# Editing a helical minibinder against an Apea-like HEPN domain protein

Target sequence: MLPMSDEVDGRPVPEQYEHLLEELNLDDHLTREVYAYFGLAAYLASVIEHGLVNIIVLSRVAEARAGKTPITSDPWESSFKKTFGQLVHRFTKLSGDEERKLQEDLARCLTQRNFLIHGYWRERAETVMSQNGKLMMLEELSEMHQDIRQLNEEVDRVTFDIGESLGVSREAAEAEYQRMLGSVAE

Starting binder: MLSRRDLREFIRSSIITALLAEIIARRYKRRSDDDDDDDEVLLRLVRRRRARYARLARFSERFAR

The target was an Apea-like HEPN domain-containing protein from Amycolatopsis thailandensis, possibly a single domain of it. The site was mostly helical, with hydrophobic surfaces around Leu44, Leu58, Trp76, Phe160 and Tyr177, bordered by charged residues including Arg65, Asp74, Arg149, Asp156 and Glu176. The 65-residue binder laid its first helix across this site, while its second helix reached target Trp76 and Met180.

All structures and outcomes here were computed from models of the interface, not measured. Edits always refer to the binder, and each candidate was built on and compared with the current lead, initially the starting design.

## The binder's N-terminus and second helix

The first candidate carried L2K and D6L, which were computed to be roughly neutral. Binder position 2 left target Leu40 and only grazed Ser142. Position 6 traded its salt bridge with target Arg149 for packing against Leu44, His145 and Arg149. Binder Glu9 took over the salt bridge, which may have offset the loss.

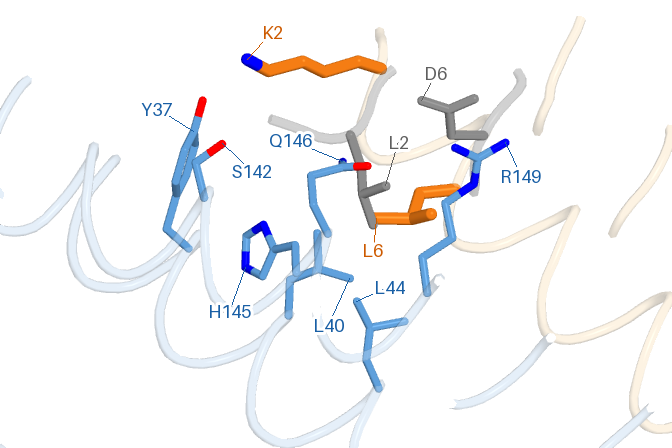
D6L and L2K near target Leu40, Leu44, Ser142, His145 and Arg149, with old side chains gray, new ones orange and target residues blue. These views use one predicted model apiece and draw its polar contacts as dashes; the text follows the consensus of the predictions, so the two can differ.

E22A, R50N and A57R also left predicted affinity about the same. Binder Ala22 scarcely reached target Trp76, Asn50 kept target Met180 but lost the salt bridge to Glu176, and Arg57 left target Tyr177. The pose shifted, and the contacts did not explain why these losses cost so little.

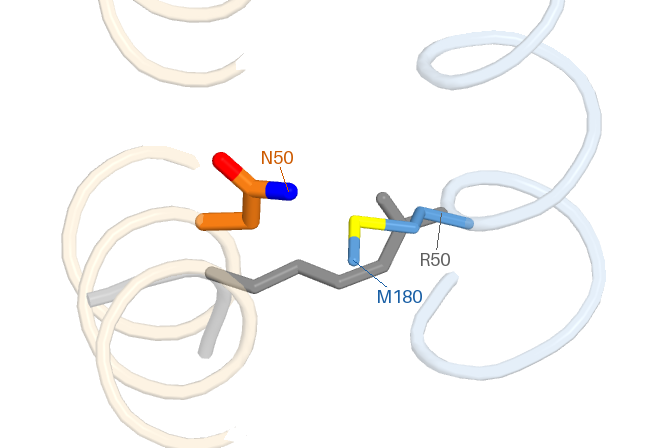
R50N beside target Met180, with the old binder laid onto the new pose.

## The middle of helix 1 and its neighbors

L19W, L45G and A57N were disfavored by the calculation. The candidate could not be placed reliably, so its contacts were unknown. Binder Leu19 had rested against target Glu176, Tyr177 and Met180, where tryptophan might be too bulky. Leu45 had touched target Asp74 and Ala57 target Tyr177, and both gave way to poorer helix formers.

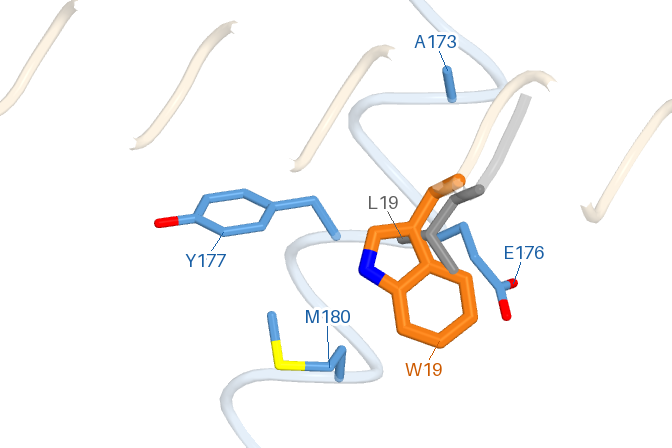
L19W with target Ala173, Glu176, Tyr177 and Met180.

R12F, I24G and E61M were expected to reduce affinity, again with an uncertain binding arrangement. Binder Arg12 had lain against target Tyr177, Ile24 against Leu58, Val61, Leu166 and Val168, and Glu61 had hydrogen-bonded to Tyr177. Methionine cannot readily replace that bond, and glycine may have loosened helix 1, but neither effect was isolated.

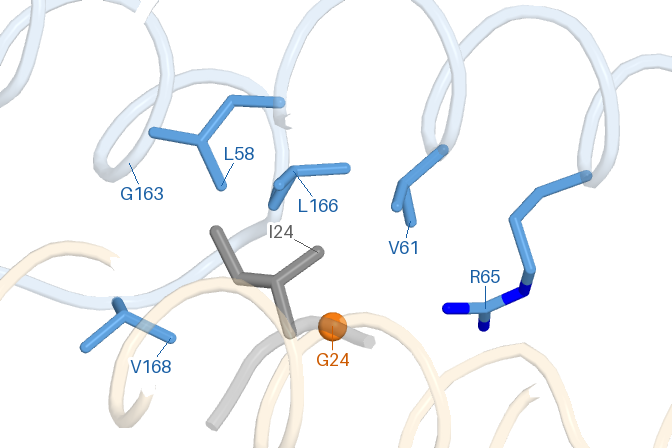
I24G with target Leu58, Val61, Leu166 and Val168.

With A18V, L19I and R49K, the calculation found little difference. Binder Val18 reached target Trp76 more fully than alanine had, while Ile19 kept target Glu176 and Tyr177 but lost Met180. Lys49 preserved the contacts with target Asp74 and Trp76 and lost those with Glu77 and Phe80. Gains and losses apparently balanced, and the starting design remained the current lead.

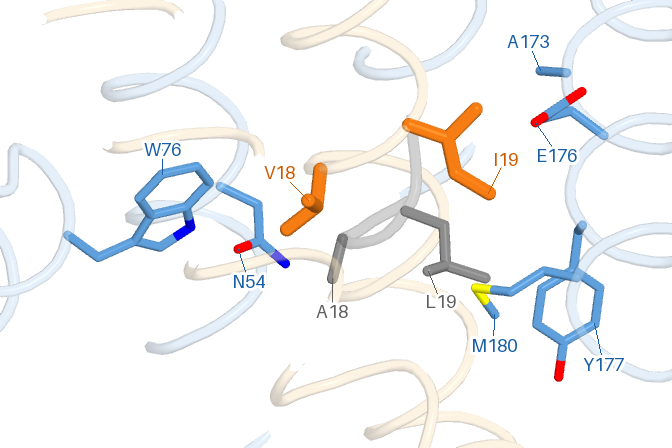
L19I and A18V with target Asn54, Trp76, Glu176, Tyr177 and Met180.

## The surfaces around target Asp156 and Leu58

F10R and R50W were expected to enhance affinity. Binder Arg10 kept phenylalanine's packing on target Leu44, Val47 and Asn152 and added a salt bridge to Asp156. Arginine plausibly suited this boundary because its long stem can cover nonpolar surface while its tip reaches an acid. Binder Trp50 gave up the salt bridge with target Glu176 and lay against both Glu176 and Met180. Both edits entered the current lead and shared the credit.

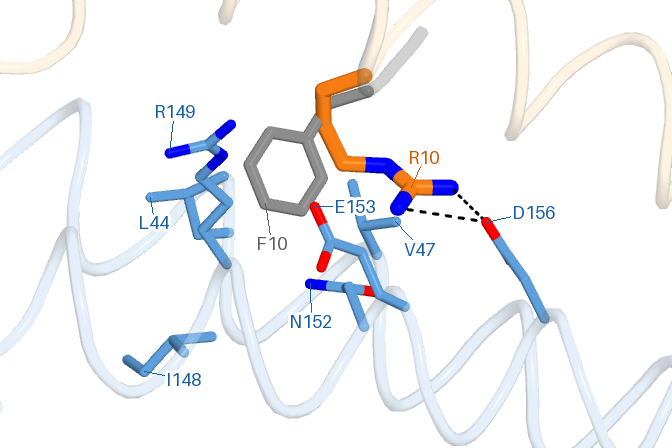
F10R with target Leu44, Val47, Asn152, Glu153 and Asp156.

The combination A21V, I24A and R27N was favored by the calculation. Binder Val21 extended alanine's contacts with target Asn54 and Leu58 to include Val57 and Trp76. Ala24 only brushed the hydrophobic patch that isoleucine had covered, and Asn27 largely withdrew from target Val168. Moving bulk from position 24 to 21 may have seated the helix better, and binder Leu20 now reached target Leu58. All three edits were carried forward.

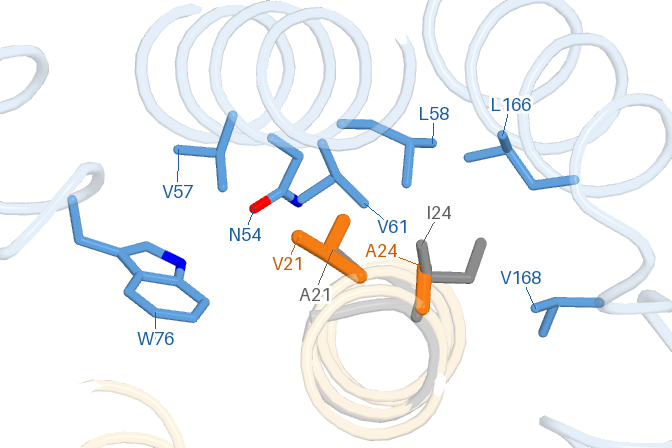
I24A and A21V with target Asn54, Val57, Leu58, Val61, Trp76, Leu166 and Val168.

A24G, R49I and R58K were computed to be strongly unfavorable, and no dependable pose emerged. Binder Arg49 had packed against target Trp76, and Arg58 had hydrogen-bonded to the backbone of target Met180. Ala24 had offered little contact, so any harm from glycine more likely came through helix flexibility. The cause remained unresolved.

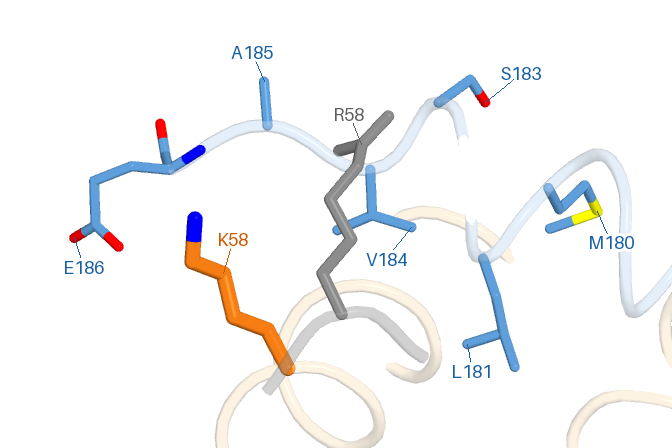
R58K with target Met180, Leu181 and Val184.

R10Y, L20V and A57Y made no clear difference to predicted affinity. Binder Tyr10 lost the Asp156 salt bridge but kept the packing, added target Arg149 and hydrogen-bonded to the backbone of target Leu44. A large polar aromatic thus seemed a workable substitute. The shorter Val20 kept target Phe160 and Val168, gained Thr159 and lost Leu58, Gly163 and Ala173. Tyr57 made no lasting contact.

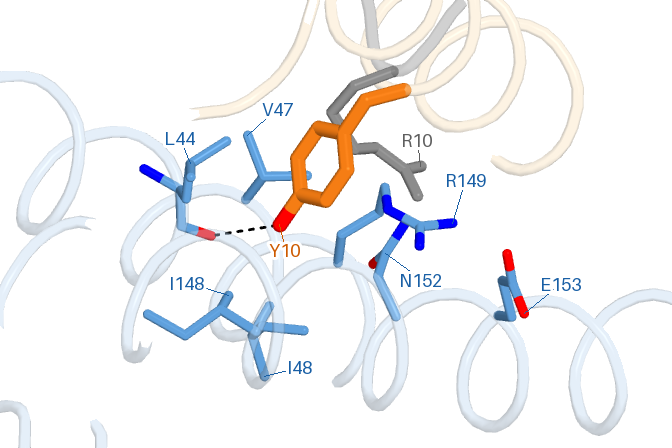
R10Y with target Leu44, Val47, Arg149 and Asn152.

## The target's Tyr177 helix and the edges of the site

L19I, Y28R and R58K were expected to reduce affinity sharply, and the pose shifted. Binder Tyr28 had packed against target Ala64, Arg65 and Ile71, whereas Arg28 kept only Arg65, placing like charges together. Lys58 exchanged the backbone hydrogen bond for contact with target Val184, and Ile19 swapped target Met180 for Ala173. L19I had been tolerated earlier, so suspicion fell more on the other edits.

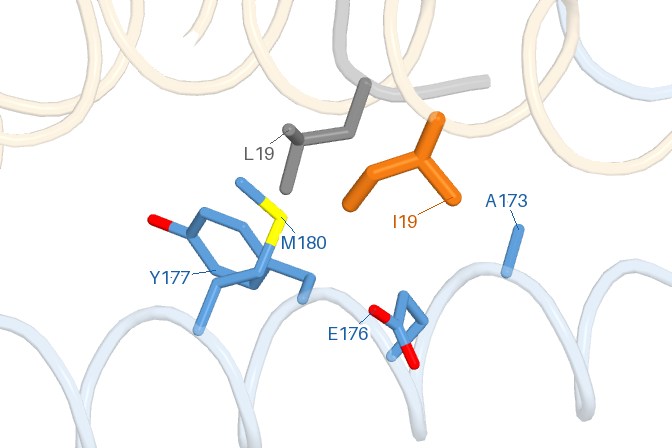
L19I with target Ala173, Glu176, Tyr177 and Met180.

The calculation was largely indifferent to L42F, Y53H and A57V. Binder Phe42 kept target Pro75 and Trp76 but lost Ile71. His53 rested on target Met180, which tyrosine had only skimmed, and Val57 added target Leu181 to its Tyr177 contact. These modest adjustments did not displace the current lead.

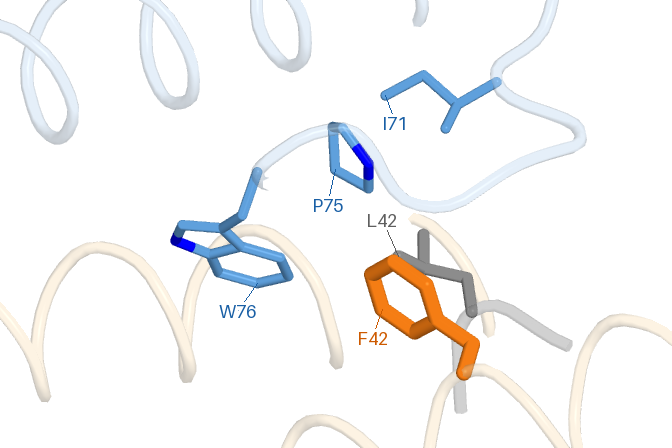
L42F with target Ile71, Pro75 and Trp76.

L2M and T17L were likewise computed to be about neutral. Binder Met2 covered target Leu40, Leu44 and Arg149 as leucine had, and Leu17 met target Asp156, Thr159 and Phe160 as threonine had. The new side chains found no new partners, consistent with the flat outcome.

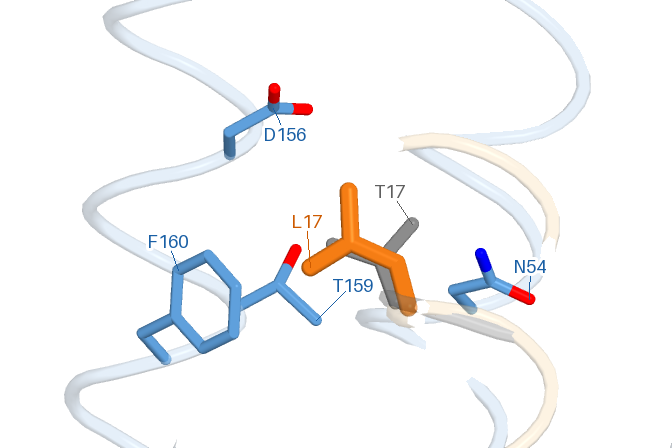
T17L with target Asn54, Asp156, Thr159 and Phe160.

R10K, A54I and E61Q were computed to be unfavorable. Despite keeping the positive charge, binder Lys10 lost the salt bridge to target Asp156 and most of the packing. Unlike phenylalanine, arginine and tyrosine, lysine has no broad, flat group, which may matter here. Binder position 54 moved from target Met180 to Leu181, and Gln61 lost both the Tyr177 hydrogen bond and the Leu181 contact. Any of these changes could have contributed.

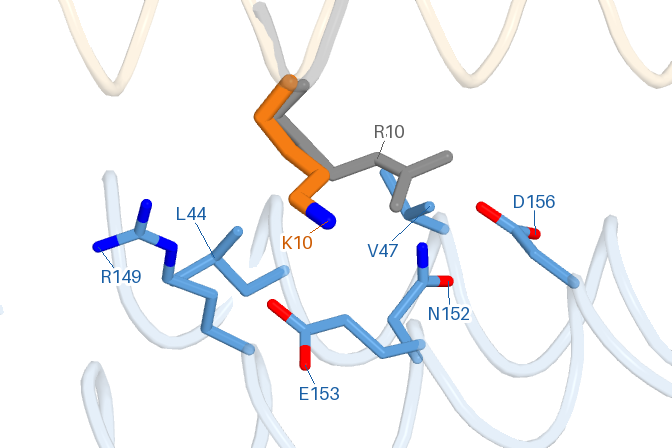
R10K with target Leu44, Val47, Arg149, Asn152 and Asp156.

## The target's Arg65 region and Phe160 patch

A24L and A57Y were heavily disfavored by the calculation, which could not settle on a binding mode. Binder Ala57 had touched target Tyr177, but A57Y had appeared in a neutral candidate, making A24L the likelier cause. Leucine may have crowded the space beside target Leu58 and Val61. Isoleucine had fitted there at the start, so shape or the neighboring binder Val21 may have mattered more than size alone.

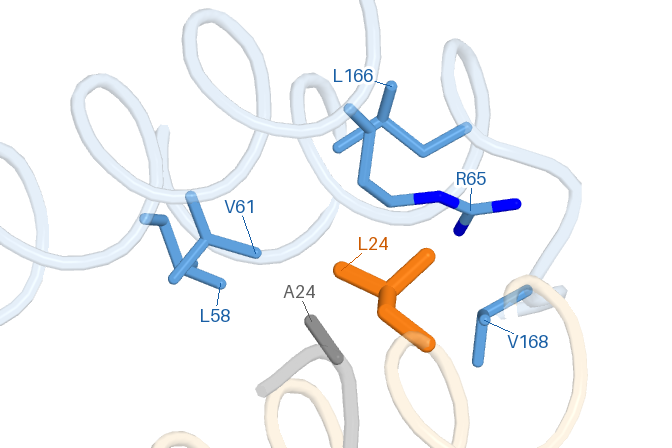
A24L with target Leu58, Val61, Leu166 and Val168.

For L2H, Y28K and L45I, the expected reduction in affinity was large. Binder Lys28 kept only target Arg65, losing Ala64 and Ile71 just as arginine had. His2 retained only target Leu40, while Ile45 added target Pro75 and Trp76 to Asp74. The pose shifted, and binder Arg10 lost its packing. This repeated pattern suggested that a positive side chain was a poor replacement for Tyr28.

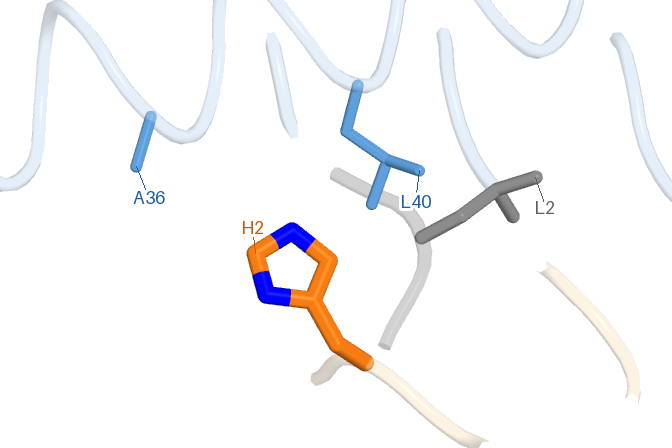
L2H with target Ala36 and Leu40, with the old binder laid onto the new pose.

R31D, D39L and L42F were computed to be favorable. Binder Arg31 had sat near the like charge of target Arg65, and Asp31 formed a salt bridge with it instead. Position 39 made no persistent contact before or after, and Phe42 kept target Trp76 while losing Ile71 and Pro75. Binder Arg49 also regained its salt bridge with target Asp74. Charge reversal was the most natural explanation, though it was not tested alone. All three edits joined the current lead.

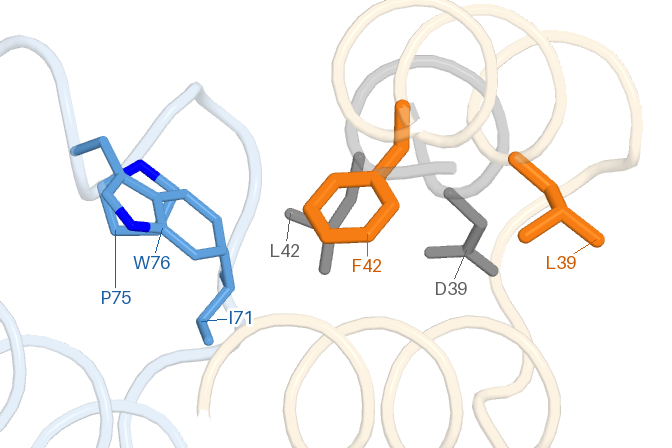
L42F and D39L, with target Ile71, Pro75 and Trp76.

S3T, I16V and D38E left predicted affinity essentially unchanged. Binder Val16 preserved isoleucine's contacts with target Phe160, Ala173, Glu174 and Tyr177, suggesting that a slightly smaller branched side chain sufficed. Position 3 stayed clear of the target, and Glu38 only grazed target Thr72. The current lead was retained.

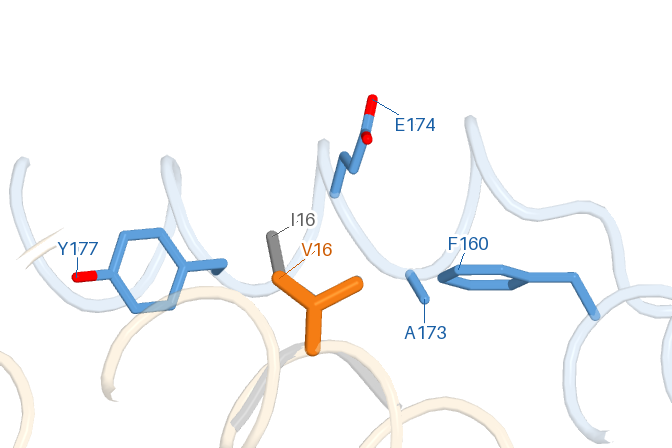
I16V with target Phe160, Ala173, Glu174 and Tyr177.

## The assembled interface

The best design overall carried F10R, A21V, I24A, R27N, R31D, D39L, L42F and R50W. It was strongly favored over the start by the calculation, and its interface was modelled with confidence.

Final binder: MLSRRDLRERIRSSIITALLVEIAARNYKRDSDDDDDDLEVFLRLVRRRWARYARLARFSERFAR

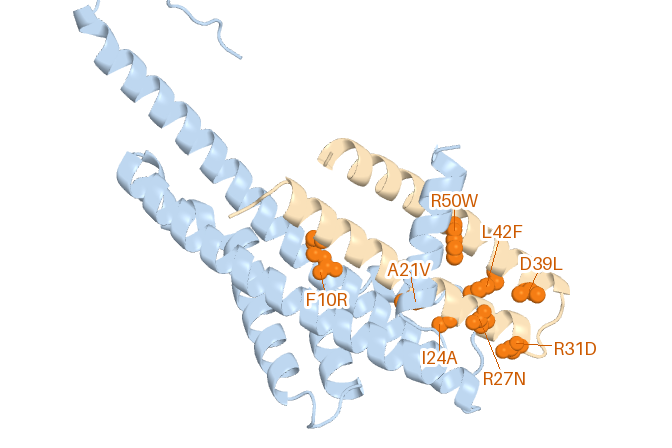
The whole final complex, with the target pale blue, the binder pale orange and side chains that differ from the start shown as orange spheres.

The predictions favored a hydrophobic face on binder helix 1: Ile16, Leu19 and Leu20 against the target surface around Phe160, Val168 and Tyr177, and Val21 against Leu58 and Trp76, paired with a small alanine at 24. Binder position 10 suited a long side chain with a flat end, such as arginine, which covered target Leu44 and Val47 and paired with Glu153 and Asp156.

Near target Arg65, the favored arrangement was tyrosine at binder position 28 and an acid at 31. On helix 2, it included Trp50 over target Glu176 and Met180, Arg49 paired with Asp74, and Glu61 hydrogen-bonded to Tyr177.

The predictions argued against positive charge facing target Arg65, glycine or leucine at binder position 24, lysine at 10 or 58, and loss of Glu61. Because every candidate combined several edits, these preferences remained inferences about the individual positions.